Researcher: The difficulty with this site is that it's two surfaces in one. Leucines and phenylalanines ask for greasy partners, while the aspartates and glutamates among them ask for positive charge or hydrogen bonds. How can one small protein serve both? The target is the HemN C-terminal domain-containing protein from an Acidobacteriota bacterium, and the binder is a 70-residue minibinder.

Target sequence: MERGFMLEDTVRDSLLLTLAEYYENNPREFCRIPKGDLASALFRETVAELRNEGYVEEEVRGVIRFTERGYRAYRAGTPLCYFSEKLA

Starting binder sequence: DSERIRRIRAYLDYLRENRLPSLRPRVRRYLSVALNLAELIERDPDGPEARALRRWLIQHYRRIRELVAQ

Predicted starting complex, target first:
């Protein structure tokens, strides 16, 4: 049995790293997601979940940035994201 | 394409096996996610997400190289 990481977790972690980079450079700057990535249903669902939680805002489809709340949650979470075991 | 991904994977493995204690926490976070991306690509190179996974792997690889060079 392979102990694993989920595709969903990795996609989310990758997005979070990217958004954090933009936020740290300029909190007001939006990250534009390439069209190829937007075609992925998994990617769109990940963005939707983060938006619904109030962690990101989406100006138009594919143009995304961390909210202040989202960035603070990202920085406070060490380890990075969520795991199979959620942390409060 | 495939050869590029293999070269990137080899570099990331090198960092993990030989340089991990000296890497700053931020670099370790990128490395962890990049290694996961490389593994997912290897498991399903023709999957529906593979193009996006490759793009993110290359992006994070470049960032790792920049951070390590500092």
């Amino acid at each position: 049995m392979e102990r694993g990481f989920m595709l969903e977790d990795t996609v989310r972690d990758s997005l979070l790293l990217t958004l954090a980079e933009y936020y740290e450079n300029n909190p007001r700057e939006f990250c534009r997601i390439p069209k190829g990535d937007l075609a992925s249903a998994l990617f769109r669902e990940t963005v939707a979940e983060l938006r619904n939680e109030g962690y990101v805002e989406e100006e138009v489809r594919g143009v995304i940035r961390f909210t202040e709340r989202g960035y603070r949650a990202y920085r406070a979470g060490t380890p990075l994201c969520y795991f199979s075991e959620k942390l409060a | 394409d495939s050869e590029r991904i293999r070269r990137i994977r080899a570099y990331l493995d090198y960092l993990r096996e030989n340089r991990l204690p000296s890497l700053r926490p931020r670099v370790r976070r990128y490395l962890s996610v990049a290694l996961n991306l490389a593994e997912l690509i290897e498991r399903d190179p023709d999957g529906p997400e593979a193009r996006a996974l490759r793009r993110w792997l290359i992006q994070h690889y470049r960032r790792i190289r920049e951070l390590v060079a500092q």

Modeller: The starting binder meets the target with helices 2 and 3. In helix 2, the binder's Val33, Leu37 and Leu40 cover the target's Leu7, Thr10, Ser14 and Leu17, while its Arg26 and Tyr30 reach the target's Glu21. In helix 3, the binder's Leu53 and Trp56 supply bulk, and Glu49, Arg55, Gln59, His60 and Arg63 supply polar contacts. One caution covers everything below: the structures, and the direction of every binding change, come from computation, and no measurement has confirmed them.

Researcher: Begin with helix 3. Does R55N weaken or strengthen binding to the target?

Modeller: It weakens it, by a large predicted margin, so the starting design remains the incumbent. The binder's Arg55 packs against the target's Pro34 and forms a salt bridge with its Asp37. Asn55 only grazes Gly36 and Asp37. The likely reason is charge: asparagine is neutral and can't replace the salt bridge. New packing by the binder's Arg29 on Leu17 and Glu49 on Leu7 doesn't appear to compensate.

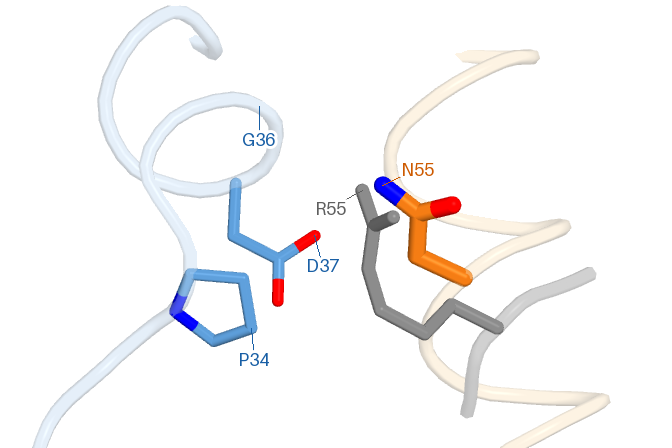
R55N in close-up, with the old side chain in gray, the new one in orange and the target's Pro34, Gly36 and Asp37 in blue. Here and below, any dashes link polar atoms that lie close in one sampled model; the text goes by what most predictions agree on, which may be fewer bonds.

Researcher: The next design pairs two helix 3 substitutions, E49F and H60K. Is it predicted to improve on the incumbent?

Modeller: No, it's a large step backward in the predictions, and neither substitution is kept. The binder's Glu49 hydrogen-bonds to the target's Ser40 and packs on Leu42; Phe49 packs on Leu7 and Leu42 but loses the hydrogen bond. Lys60 keeps His60's hydrogen bond to Ser14 and adds one to Thr18, while the binder's Gln59 loses its own bond to Thr18. The lost polar contact at Ser40 may matter, but the pair can't be separated here.

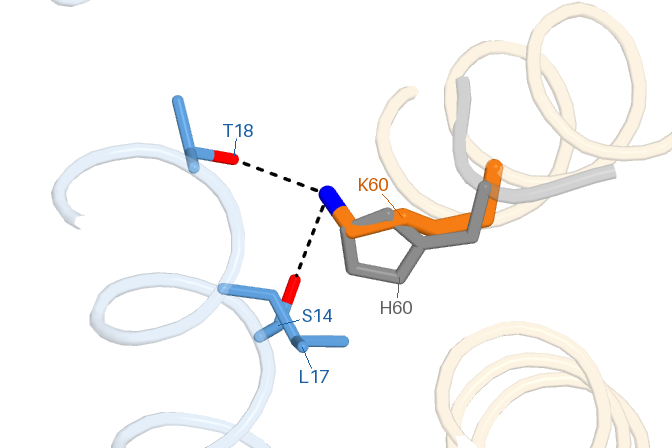
H60K in close-up, with the target's Ser14, Leu17 and Thr18.

Researcher: Another pair: E39P in helix 2 and R63K in helix 3. Is it true that together they would leave binding unaffected?

Modeller: No, binding is predicted to drop, so the incumbent stands. The binder's residue 39 has no steady contact with the target before or after. Lys63 keeps both the packing and the salt bridge that Arg63 makes with the target's Glu21. Elsewhere, the binder's Trp56 loses its hydrogen bond to Asp37. Proline fits poorly within a helix, so E39P is the likelier culprit, but this design doesn't isolate it.

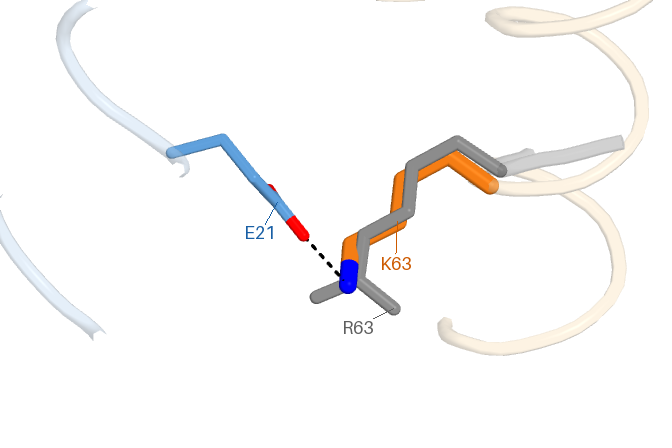
R63K in close-up, beside the target's Glu21.

Researcher: Staying in helix 3, does Q59Y weaken or strengthen binding?

Modeller: It weakens it, and by a wide margin in the predictions, so Gln59 stays. Gln59 hydrogen-bonds to the target's Thr18, whereas Tyr59 merely skims that residue. Tyrosine can also hydrogen-bond, so its larger, aromatic side chain may simply suit this spot badly. The binder's Glu49 picks up packing on Leu7, without rescuing the design.

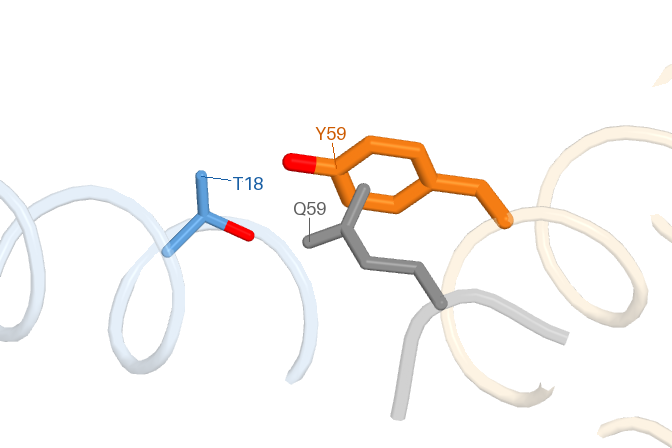
Q59Y in close-up, with the target's Thr18.

Researcher: Now helix 2, where R29F exchanges a charged side chain for an aromatic one. Would this variant be an improvement on the incumbent?

Modeller: No, it's predicted to be roughly equal, so Arg29 is retained. Arg29 has only slight contact with the target's Leu17 and Tyr74. Phe29 packs on Asp13 and Leu17, and nearby the binder's Tyr30 gains packing on Glu21 and Ser32 on Phe83. That looks like a richer interface, yet the prediction doesn't reward it, and the contacts don't say why.

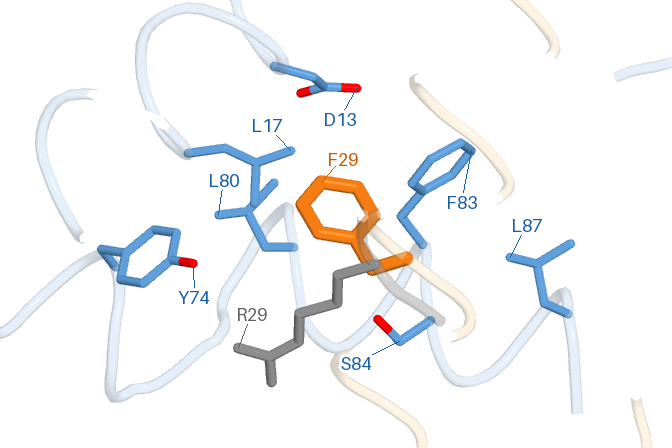
R29F in close-up, with the target's Asp13, Leu17, Tyr74 and Phe83 among the residues drawn.

Researcher: Further along helix 2, would L40Y leave binding essentially unaffected?

Modeller: No, binding is expected to fall, and Leu40 remains. It packs on the target's Leu7 and Thr10. Tyr40 packs on Met6 and Leu7 and hydrogen-bonds to the backbone of Phe5 and Leu7, but gives up Thr10. That lost contact may be part of the cost. The binder's Tyr30 and Ala52 also gain packing, on Glu21 and Phe43, so new contacts alone don't guarantee a better prediction.

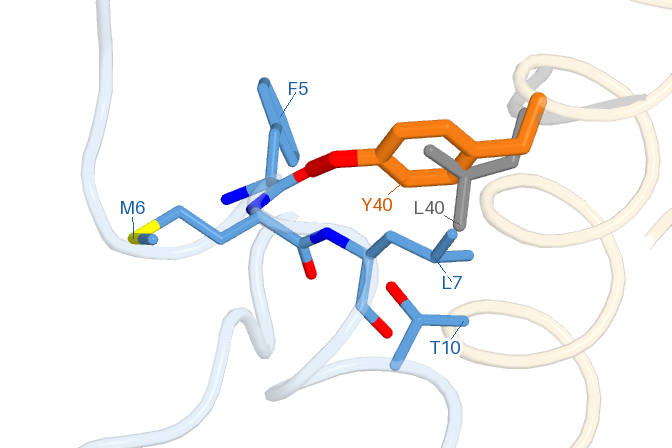
L40Y in close-up, with the target's Phe5, Met6, Leu7 and Thr10.

Researcher: Take position 49 by itself, then. Does E49P strengthen binding or weaken it?

Modeller: It weakens it, according to the predictions, and Glu49 is kept. The glutamate's hydrogen bond to the target's Ser40 and its packing on Leu42 both vanish, leaving Pro49 without a steady contact. Proline has no polar side chain to offer Ser40, which probably explains much of the loss. The binder's Arg43 gains packing on Phe5, apparently too little to make up for it.

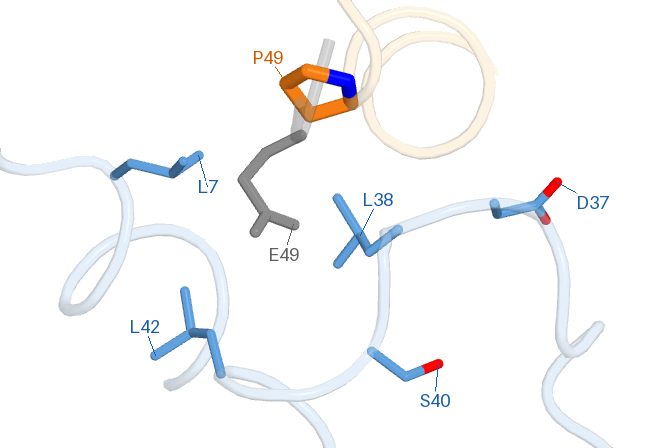
E49P in close-up, with the target's Leu7, Asp37, Leu38, Ser40 and Leu42.

Researcher: How about V33H in the middle of helix 2? Is it predicted to beat the incumbent?

Modeller: No, it falls far behind in the predictions, so Val33 stays. Valine packs on the target's Ser14 and Leu17. For His33 the model can't settle on a reliable placement, so there are no new contacts to interpret. A plausible reading is that a polar ring is a poor exchange for a compact greasy side chain beside Leu17.

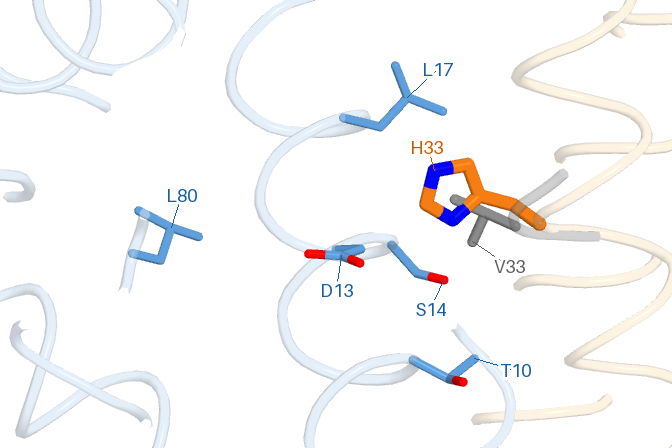
V33H in close-up, with the target's Thr10, Asp13, Ser14, Leu17 and Leu80.

Researcher: L40V and L53M come together, one in each helix, and both remain hydrophobic. Is it true that binding would be unaffected?

Modeller: No, the pair is predicted to bind much more weakly, and both leucines are retained. Val40 keeps Leu40's packing on the target's Leu7 but loses Thr10. Met53 still packs on Leu7, as Leu53 does. The shorter valine may leave Thr10 uncovered, but how the loss divides between the two substitutions remains open.

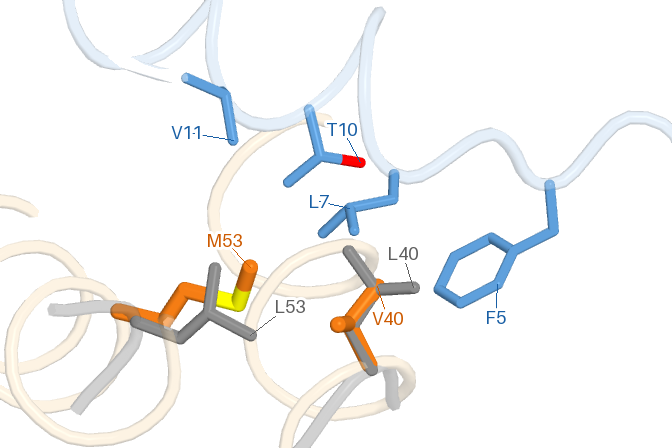
L40V and L53M in close-up, with the target's Phe5, Leu7, Thr10 and Val11.

Researcher: W56N removes a large aromatic from helix 3. Does it weaken or strengthen binding?

Modeller: It strengthens it, the predictions say, and W56N becomes part of the new incumbent. Trp56 packs on the target's Val11, Asp37 and Phe43 and hydrogen-bonds to Asp37. Asn56 keeps the Asp37 hydrogen bond and the Phe43 packing, adds a hydrogen bond to Ser14, and gives up Val11. The binder's Ala52 now packs on Phe43 too. A small polar side chain probably suits the neighbourhood of Ser14 and Asp37 better than a bulky one.

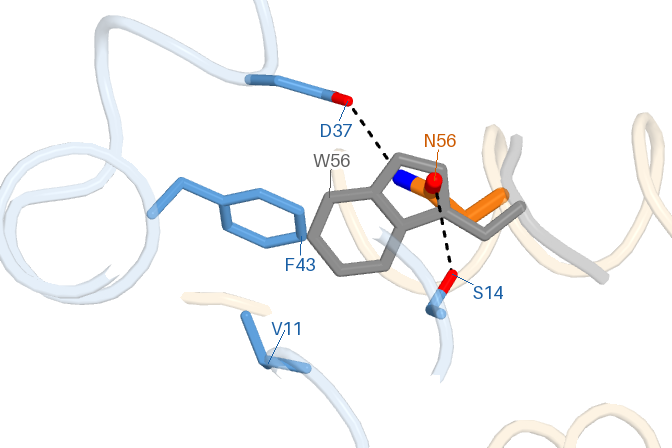
W56N in close-up, with the target's Val11, Ser14, Asp37 and Phe43.

Researcher: With Asn56 in place, consider R26L in helix 2. Would it improve on the new incumbent?

Modeller: No, the two are predicted to be about equal, so Arg26 stays. Arginine forms a salt bridge with the target's Glu21, while Leu26 hardly reaches it. The binder's Ala52 also loses packing on Asp37, and Gln59 its hydrogen bond to Thr18. Losses like these might be expected to count against the design, so the contacts don't explain the steady result. It does suggest that this salt bridge isn't indispensable.

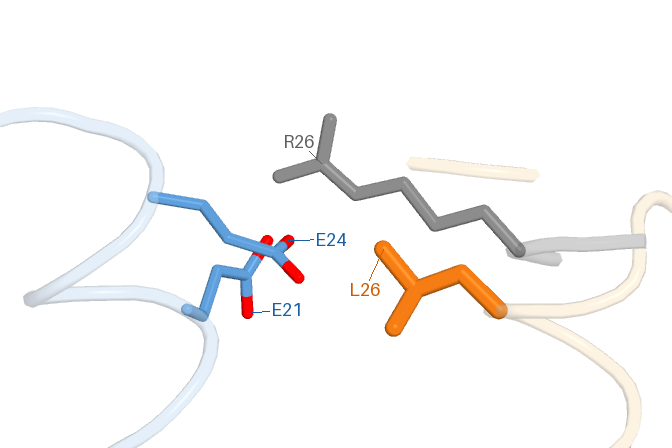
R26L in close-up, with the target's Glu21 and Glu24.

Researcher: L53V now tests position 53 alone. Would it leave binding unchanged?

Modeller: No, a large drop is predicted, and the incumbent keeps Leu53. That leucine packs on the target's Leu7. Val53 can't be placed with any confidence, so its contacts are unknown. Valine is also greasy but shorter, which points to size, not hydrophobicity alone, as the likely issue.

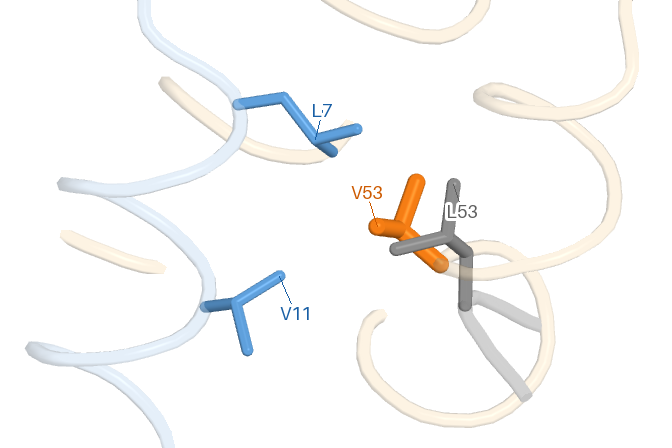
L53V in close-up, with the target's Leu7 and Val11.

Researcher: Next door, does A52N strengthen or weaken binding?

Modeller: It weakens it severely in the predictions, so Ala52 is unchanged. Alanine packs on the target's Asp37 and Phe43. Asn52 makes only glancing contact with Gly36, Asp37 and Ser40, and its neighbours suffer: the binder's Arg55 loses Pro34, and Asn56 loses both Ser14 and Phe43. The larger, polar side chain probably disturbs a tightly shared patch.

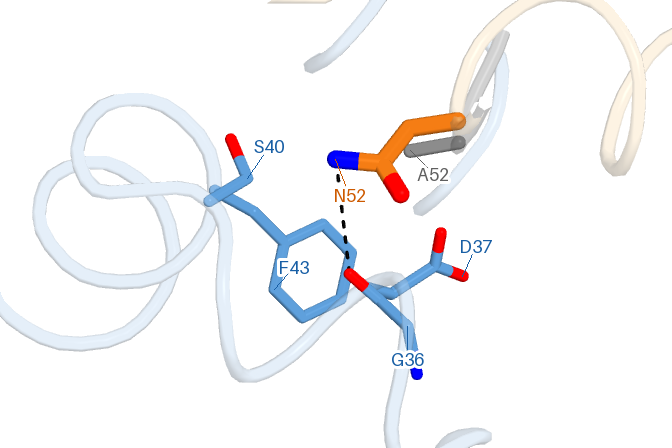
A52N in close-up, with the target's Gly36, Asp37, Ser40 and Phe43.

Researcher: Back to position 29, this time with the positive charge retained. Is R29K predicted to be better than the incumbent?

Modeller: No, it's a step backward in the predictions, and Arg29 remains. Lys29 packs on the target's Leu17, where Arg29 has only light contact with Leu17 and Tyr74. On contacts alone that could pass for a gain, so they don't account for the loss. Evidently, keeping the charge isn't enough here.

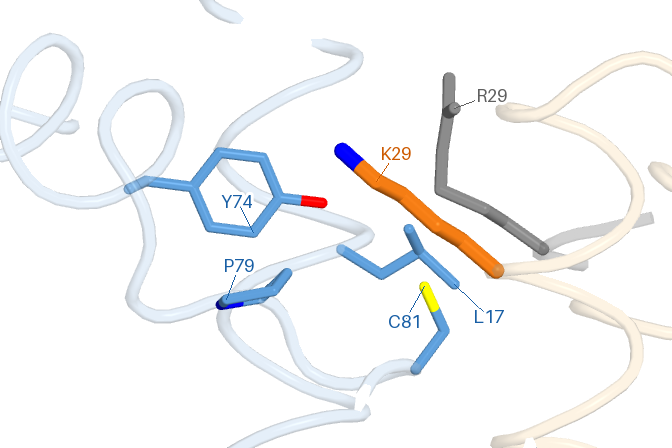
R29K in close-up, with the target's Leu17, Tyr74, Pro79 and Cys81.

Researcher: And R29W at the same position? Is binding predicted to hold steady?

Modeller: No, it's predicted to drop sharply, so the arginine survives again. Arg29's light touches on Leu17 and Tyr74 are all there is to compare, because Trp29 has no dependable modelled position. Tryptophan's greater bulk may be the trouble, since the smaller aromatic phenylalanine is predicted to hold level here.

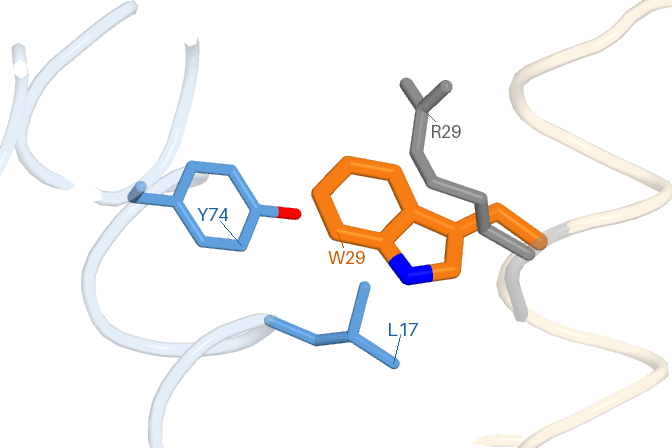
R29W in close-up, the variant laid onto the earlier design's pose, with the target's Leu17 and Tyr74.

Researcher: A52R puts a long, charged side chain near the target's acidic Asp37. Does it weaken or strengthen binding?

Modeller: It weakens it, again by a wide predicted margin, and Ala52 holds its place. Alanine's packing on Asp37 and Phe43 has no clear successor, as the model gives no trustworthy placement for Arg52. Like asparagine, arginine is larger and more polar than alanine. The opposite charge on Asp37 evidently doesn't outweigh that.

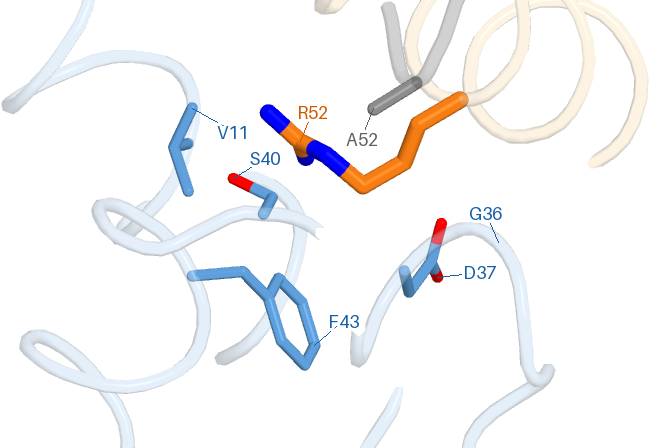
A52R in close-up, with the target's Val11, Gly36, Asp37, Ser40 and Phe43.

Researcher: E49W offers a broad aromatic surface to the leucines near position 49. Is it predicted to be an improvement?

Modeller: No, it's far behind the incumbent in the predictions, so Glu49 stays. Trp49 packs on the target's Leu7, Ser40 and Leu42, but the glutamate's hydrogen bond to Ser40 is gone. The binder's Ala52 also loses its packing on Asp37. Extra greasy contact seems a poor substitute for the polar one.

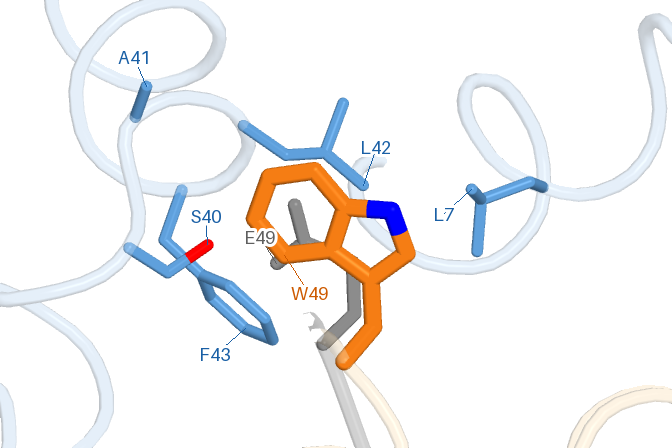
E49W in close-up, with the target's Leu7, Ser40, Ala41, Leu42 and Phe43.

Researcher: In helix 2, Y30H trades one ring for a smaller, more polar one. Would binding be unaffected?

Modeller: No, binding is predicted to rise, and Y30H joins W56N in the incumbent. Tyr30 packs on the target's Leu17 and hydrogen-bonds to Glu21. His30 preserves both contacts and adds packing on Glu21. Histidine can also carry positive charge, which may suit a glutamate, though its charge state here is unknown.

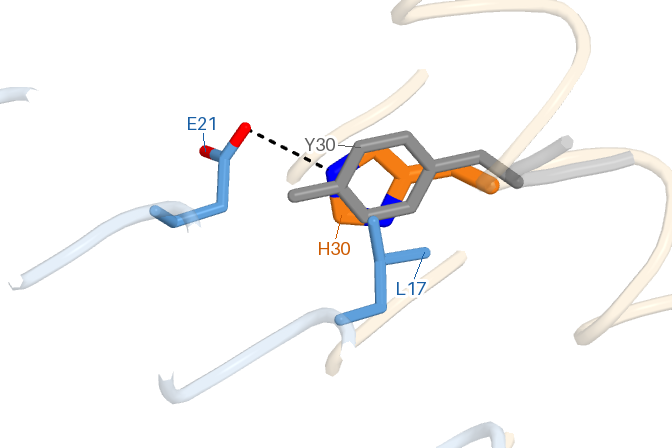
Y30H in close-up, with the target's Leu17 and Glu21.

Researcher: Another pair, both in helix 2: N36R with L40H. Do they weaken or strengthen binding together?

Modeller: They strengthen it, by prediction, and both are carried forward. Asn36 packs only on the target's Phe5. Arg36 gives that up, but forms a salt bridge with Asp13, hydrogen-bonds to Thr10 and to the backbone of Gly4 and Asp9, and packs on Thr10, Asp13 and Tyr82. His40 keeps Leu40's packing on Leu7 and Thr10, adds Met6, and hydrogen-bonds to Thr10 and the backbone of Phe5. The binder's Glu49 also gains packing on Leu7. Positive charge opposite Asp13 is a likely contributor, but the pair can't be credited separately.

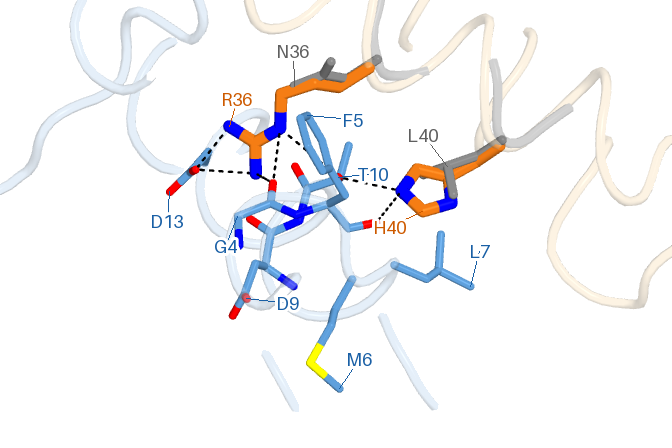
N36R and L40H in close-up, with the target's Gly4, Phe5, Met6, Leu7, Asp9, Thr10 and Asp13.

Researcher: Which design finishes as the overall best?

Modeller: This last one, carrying W56N, Y30H, N36R and L40H. It's predicted to bind far better than the starting design, and its modelled interface is confident.

Final binder sequence: DSERIRRIRAYLDYLRENRLPSLRPRVRRHLSVALRLAEHIERDPDGPEARALRRNLIQHYRRIRELVAQ

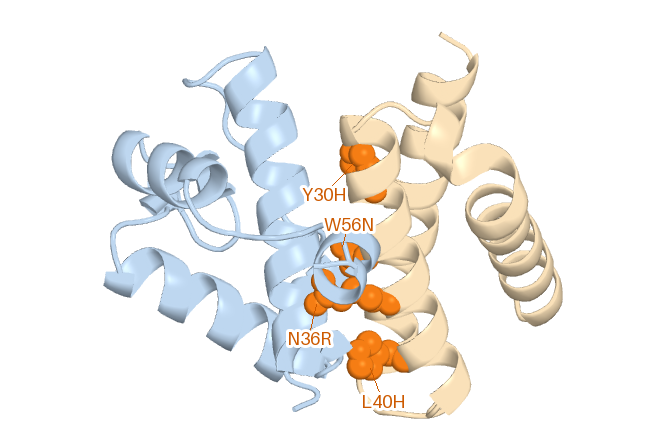
The whole final complex, with the target in pale blue, the binder in pale orange and the side chains that differ from the start as orange spheres.

Researcher: So what does this target want from a binder?

Modeller: The predictions favor a compact greasy core with well-matched polar groups around it. In helix 3, keep Leu53 against the target's Leu7 and Phe43, and keep Ala52 small; valine at 53 fares badly, as do asparagine and arginine at 52. In helix 2, Val33 suits the surface by Ser14 and Leu17, where histidine does not. Leu37 packs on Thr10 in both the starting and final designs, but no substitution tests it.

Researcher: And the polar positions?

Modeller: The predictions favor keeping Arg55 for its salt bridge with Asp37, and Gln59 for its hydrogen bond to Thr18. Glu49 is favored for its polar contact with Ser40: proline and tryptophan lose there, and phenylalanine does too, though only as part of a pair. At 56, asparagine is preferred to tryptophan, and at 30, histidine to tyrosine, beside Glu21. Arg36 and His40 are favored as a pair, meeting Asp13, Thr10 and the backbone near Phe5; their separate worth is unknown.

Researcher: Where is the advice weaker?

Modeller: At 26, arginine and leucine come out level, so the salt bridge there looks optional. At 29, arginine and phenylalanine are level while lysine and tryptophan lose, a pattern the contacts don't explain. His60 and Arg63 make sensible polar contacts, with Ser14 and Glu21, but were changed only alongside other residues. Above all, the predictions favor avoiding added bulk or greasy surface at the cost of a matched hydrogen bond or salt bridge, and being wary of proline in these helices. More contact, by itself, isn't what they reward.